Designing a minibinder against the SocA-like Panacea domain

The target is a bacterial antitoxin SocA-like Panacea domain-containing protein.

Target sequence: MATVRDVATYLLVMQDEDAGERITNLKLQKLCYYAQGFNLALFGKPLFEERIEAWEHGPVVPMLYHSYKMHGWSGIPIPEHFDADALSPDERGVVDEVAEVYGQFSAWKLRDMTHAEPPWKDTERGEAISHHAMQAYFSQHIVPPPAAIS

Starting binder sequence: MTIVELLREAFENMGTQAKRDMTESYLKNGRNPKPIASAFSEFQPFSPEEFEAAAKELKKYFEEVLQ

All structures and binding outcomes here come from computational prediction, with no measurements behind them.

The first variant is A10P, in the binder's first helix, where the alanine only grazes the target's W73. The substitution is disfavored by the calculation. Proline packs against W73, but it lacks the backbone NH that a helix relies on, which probably costs more than the contact returns.

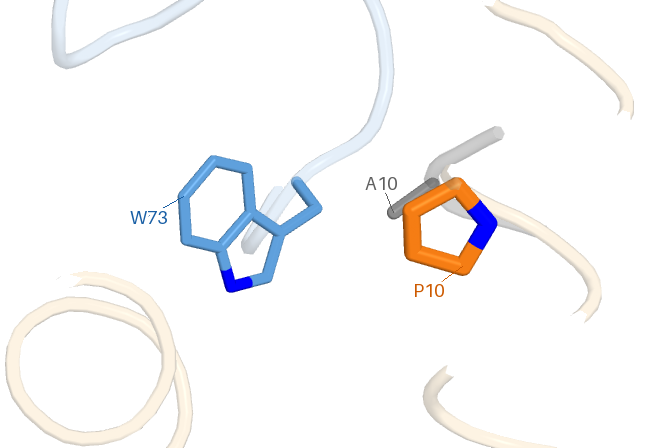
A10P beside target W73, with the old side chain in gray, the new one in orange and target residues in blue. These views use one predicted model apiece and draw its polar contacts as dashes; some don't hold up in repeat predictions, and the text doesn't count them.

F43Y adds a hydroxyl to a ring in helix 3 that rests against the target's N25, L26 and Y65. Predicted affinity rises sharply, and this variant becomes the parent sequence. Tyrosine touches the same residues, so the contacts alone do not explain the gain. A hydroxyl may simply suit this partly polar patch.

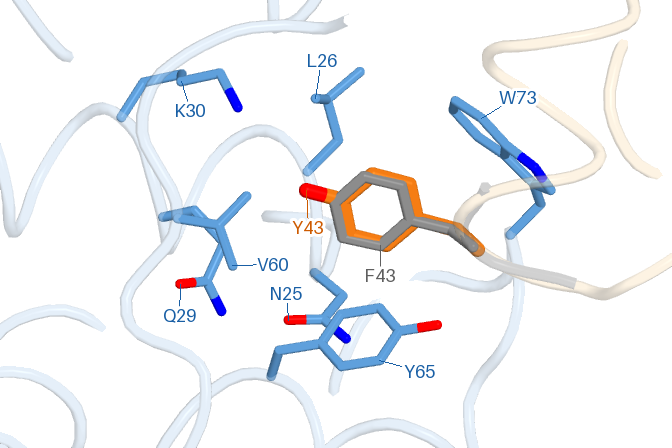
F43Y with target N25, L26, Q29, K30 and Y65.

The next variant combines S38D, Y43F and Q44I. In the parent sequence, S38 hydrogen bonds to the target's E56 and H57, Y43 sits against N25, L26 and Y65, and Q44, in the loop after helix 3, lies on W73. The combination is predicted to be very damaging. D38 keeps the bond to H57 but loses the one to E56, a fellow acid, while F43 and I44 both touch G72 and W73. Giving up the tyrosine hydroxyl probably contributes, though any of the three could share the blame.

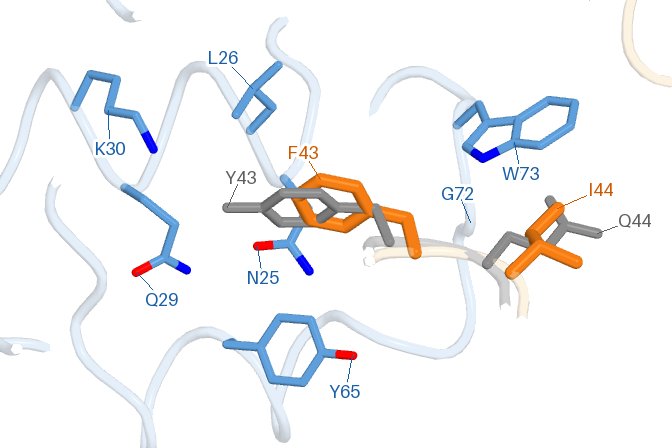
Y43F and Q44I with target N25, L26, Y65, G72 and W73.

Q44G removes the loop side chain that lies on the target's W73. Predicted affinity falls steeply. Glycine hardly reaches G72 or W73, and the binder's F40 loses contact with W108. New hydrogen bonds from binder G15 to target E21 and from binder S25 to target W108 do not compensate. The loss of packing and a floppier loop are both plausible causes.

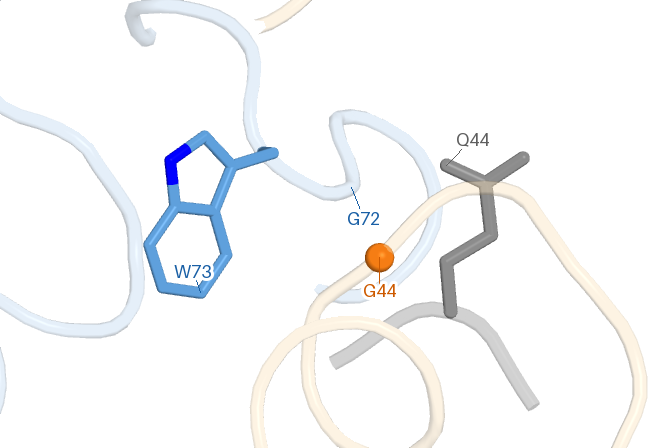
Q44G with target G72 and W73.

E42R reverses a charge in helix 3, where the glutamate packs against the target's W55 and H57 and hydrogen bonds to Y65 through its backbone. The change is computed to be highly unfavorable. No reliable bound arrangement emerges, so we can only guess that arginine's length or positive charge is a poor fit here.

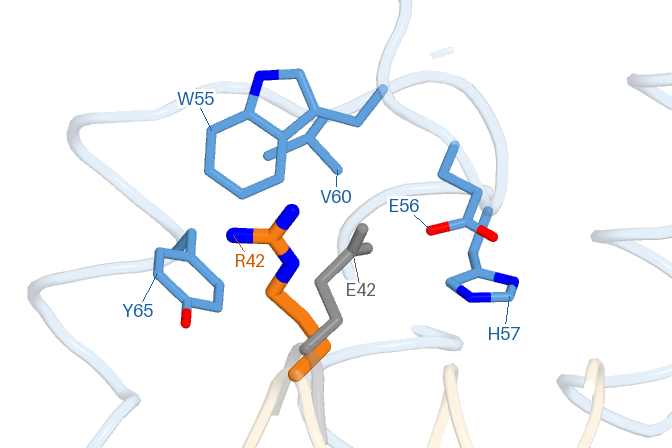
E42R with target W55, E56, H57 and Y65.

Q17L, S38A and F40A are tried together. Q17, in helix 2, has no consistent partner, S38 bonds to the target's E56 and H57, and F40 packs against W73 and W108 while its backbone bonds to W73. Predicted affinity decreases greatly, and the binder can no longer be placed with confidence. Removing a hydroxyl and an aromatic ring from the interface is the likely cause, although their effects cannot be separated here.

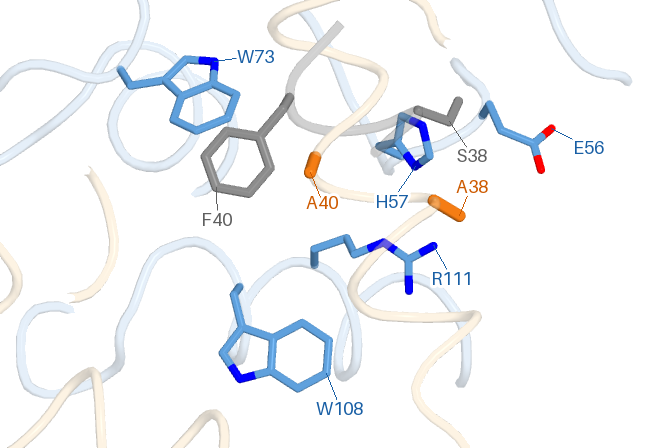
F40A and S38A with target E56, H57, W73 and W108.

S38A alone tests the serine that bonds to the target's E56 and H57. The calculation strongly disfavors it. Alanine makes neither hydrogen bond and only brushes H57. Since the side chains differ by just a hydroxyl, that small polar group appears to be an important anchor.

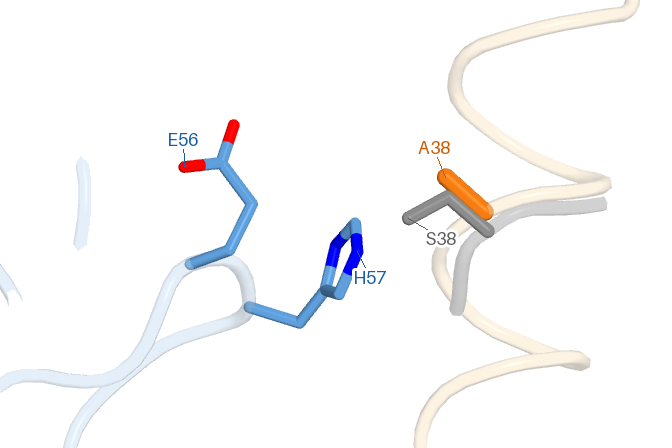
S38A with target E56 and H57.

A18E lengthens a helix 2 residue that sits at the edge of contact with the target's E21, S106 and W108. Predicted affinity increases, and the substitution joins the parent sequence. The glutamate packs against S106 and A107 and hydrogen bonds to the backbone of A107 and W108. These residues begin a target helix, where free NH groups welcome a carboxylate, so E18 probably acts as a helix cap. The shifts at binder G15, S25 and F40 seen with Q44G recur, making them a less convincing explanation.

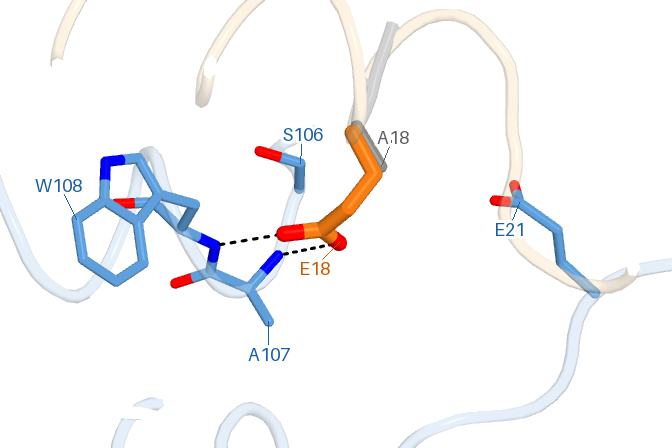
A18E with target E21, S106, A107 and W108.

In helix 3, I36F replaces an isoleucine that packs against the target's W108. It is predicted to be severely damaging. Phenylalanine still touches W108, and the binder's D21 gains packing against S106, so no lost contact accounts for the result. The larger, rigid ring may fit poorly between the binder's helices and the tryptophan.

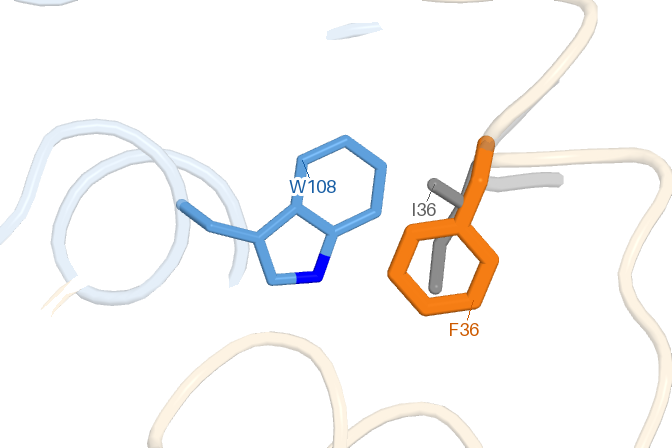
I36F with target W108.

Another variant carries A10M, P35I and Q44I. A10 and Q44 both pack against the target's W73 at this stage, while P35 in helix 3 lightly touches H57 and W108. Predicted affinity drops a long way. M10 stays on W73, I35 makes only glancing contacts, now including R111, and I44 nearly loses W73. The binder's Y43 reaches that tryptophan, but the backbone hydrogen bond from F40 disappears. A disturbed fit around W73 is plausible, though no single substitution can be held responsible.

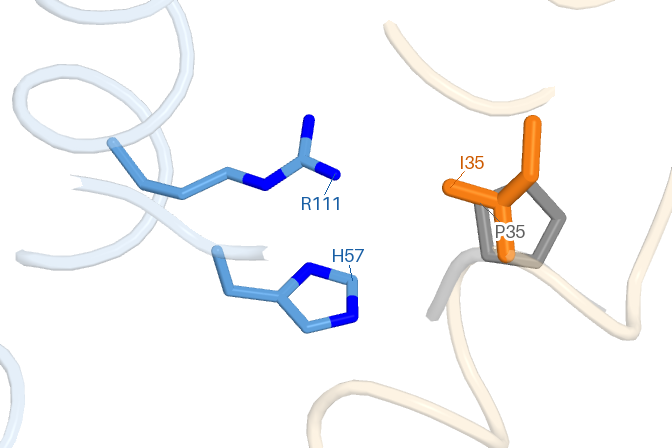
P35I with target H57 and R111.

E42L puts a hydrophobic residue in place of the glutamate that lies against the target's W55 and H57. This is computed to be very unfavorable. Leucine packs against W55 and Y65 and retains the backbone bond to Y65, but loses H57. Binder Y43 gains a bond to the backbone of L26 and a contact with G72, to no avail. Taken with E42R, this suggests that the site prefers a polar, non-basic side chain next to H57.

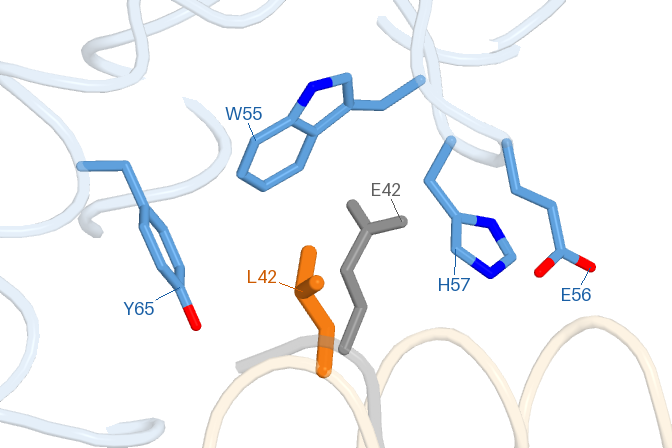
E42L with target W55, E56, H57 and Y65.

N32D, A39F and E42Q come as a set. N32 is in a loop with no lasting target contact, A39 in helix 3 packs against the target's H57 and W108, and E42 lies against W55 and H57. The set is predicted to be tolerated, with essentially no change, and the parent sequence stays as it is. D32 still has no partner, while F39 adds contacts with L26, A107 and R111. Q42 trades W55 for L26, binder Y43 moves from Y65 toward T24 and G72, and E18 loses its packing on A107. Gains and losses may be cancelling out.

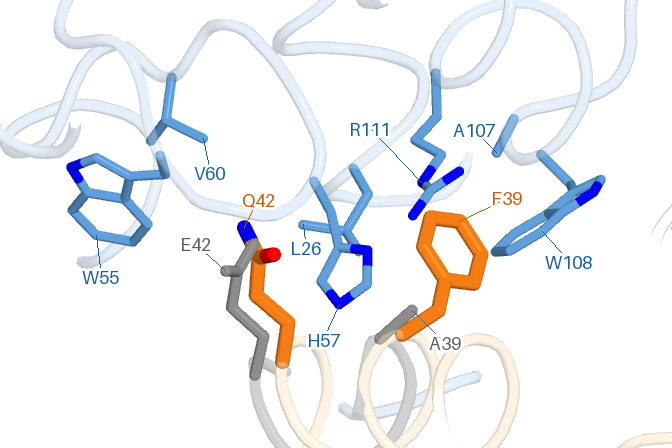
A39F and E42Q with target L26, W55, H57, A107, W108 and R111.

D21L replaces a helix 2 aspartate that hydrogen bonds to the target's S106 and touches W108. Predicted affinity decreases sharply. Leucine packs against K109 instead, and the bond from binder S25 to W108 also goes. The site seems to need a hydrogen bond acceptor, and a negative charge may also suit the nearby lysine.

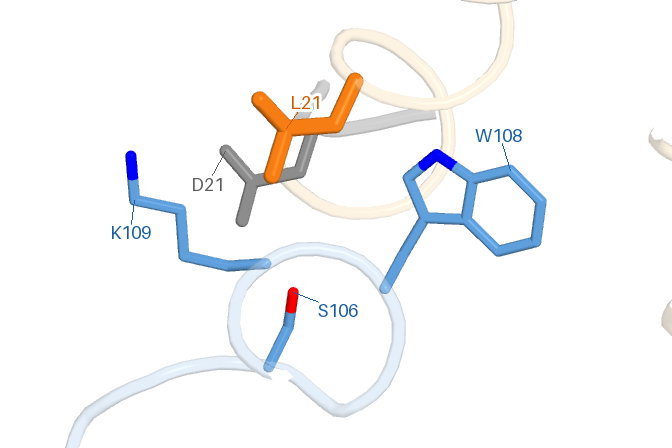
D21L with target S106, W108 and K109.

A39F returns, this time with S41N in helix 3 and A53E in helix 4. A39 packs against the target's H57 and W108, while S41 and A53 have no regular partners. The variant is favored by the calculation, and all three substitutions enter the parent sequence. F39 spans L26, H57, A107, W108 and R111 while keeping its backbone bond to H57, and binder Y43 gains a hydrogen bond to K30. N41 and E53 make no steady target contact. The ring filling a pocket is the likeliest explanation, but this variant does not isolate it.

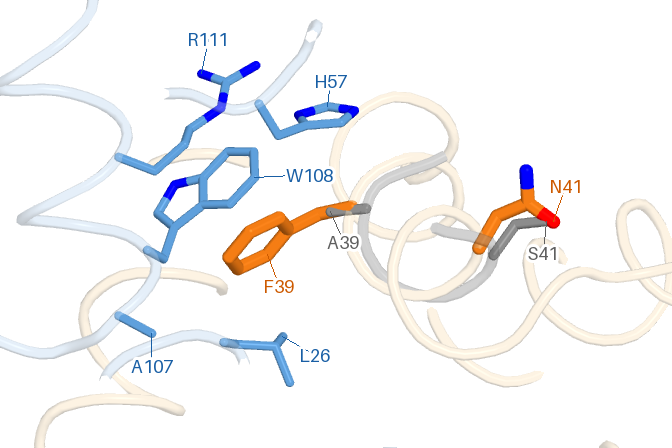
A39F and S41N with target L26, H57, A107, W108 and R111.

F39Y, Y43H and Q44E alter the ring in that pocket, the tyrosine that bonds to the target's K30, and the glutamine on W73. Together they are computed to be strongly unfavorable. Y39 loses A107 and R111. H43 gains W73 but gives up Q29, Y65 and the K30 bond, while E44 touches G72 and W73. Binder S25 also loses its bond to W108. Both ring positions appear to fit less well, though their individual costs are unknown.

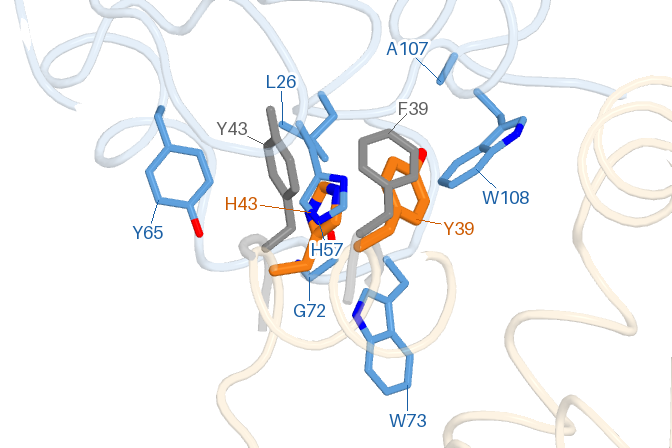
Y43H and F39Y with target L26, H57, Y65, W73, A107 and W108.

F39A removes the ring that spans the target's L26, H57, A107, W108 and R111, leaving N41 and E53 in place. Predicted affinity falls. Alanine reaches only H57 and W108, and the hydrogen bonds from binder E42 to the H57 backbone and from Y43 to K30 are lost. This single change shows that F39 contributes in the calculation, probably by filling the pocket and helping to seat its neighbors on helix 3.

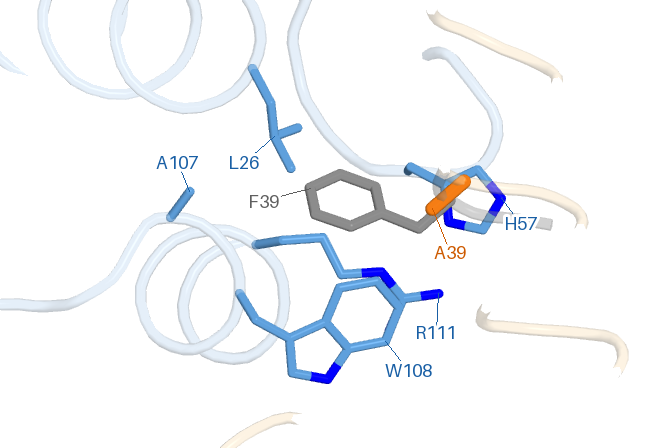
F39A with target L26, H57, A107, W108 and R111.

F40W enlarges the helix 3 ring that packs against the target's W73, at a position whose backbone also bonds to that residue. The substitution is predicted to be highly damaging. It yields no trustworthy complex to inspect, but the bulkier indole may not fit between W73 and the binder's core.

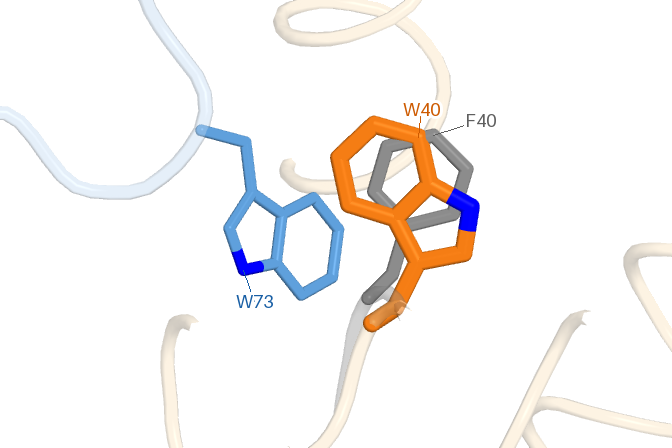
F40W with target W73.

M22R, I36V and F39Y all change residues that touch the target's W108, with M22 reaching it from helix 2 and the others from helix 3. Predicted affinity declines steeply, and the binding arrangement becomes uncertain. Adding a charge, trimming a side chain and introducing a hydroxyl could each disrupt this hydrophobic cluster, and the variant cannot tell them apart.

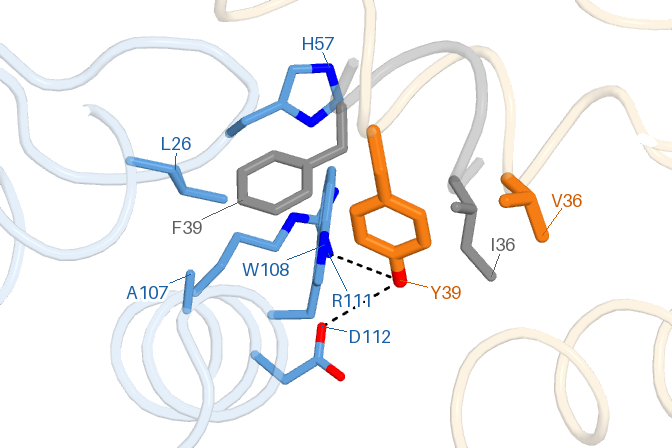
F39Y and I36V with target L26, H57, A107, W108 and R111.

The best design overall carries A18E, A39F, S41N, F43Y and A53E. Its predicted affinity is far higher than that of the starting binder, and its interface is modelled with confidence.

Final binder sequence: MTIVELLREAFENMGTQEKRDMTESYLKNGRNPKPIASFFNEYQPFSPEEFEEAAKELKKYFEEVLQ

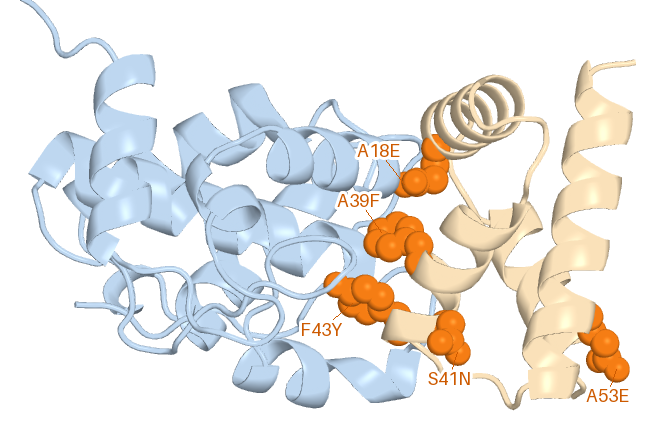
The final complex, with the target in pale blue, the binder in pale orange and side chains that differ from the start as orange spheres.

For this target, the predictions favor a binder whose third helix presents closely fitted aromatic rings: phenylalanine at 39 in the pocket between the target's L26, H57 and W108, phenylalanine at 40 against W73, and tyrosine at 43, which packs against N25, L26, Q29 and Y65 and bonds to K30. The target's two tryptophans at the center of the site are well covered, W108 by binder M22, S25 and I36, and W73 by binder I3, L7, A10, Q44 and F46, although several of these positions are never varied alone.

The predictions also favor specific polar groups around that packing. A serine at 38 and a glutamate at 42 engage the target's E56 and H57. Acids at binder positions 18 and 21 meet the start of the target helix at S106 to W108, even though E18 lies near the like charge of the target's E21. The calculation argues against nonpolar replacements at 21, 38 or 42, arginine at 42, extra bulk at 36 or 40, proline at 10 and glycine at 44.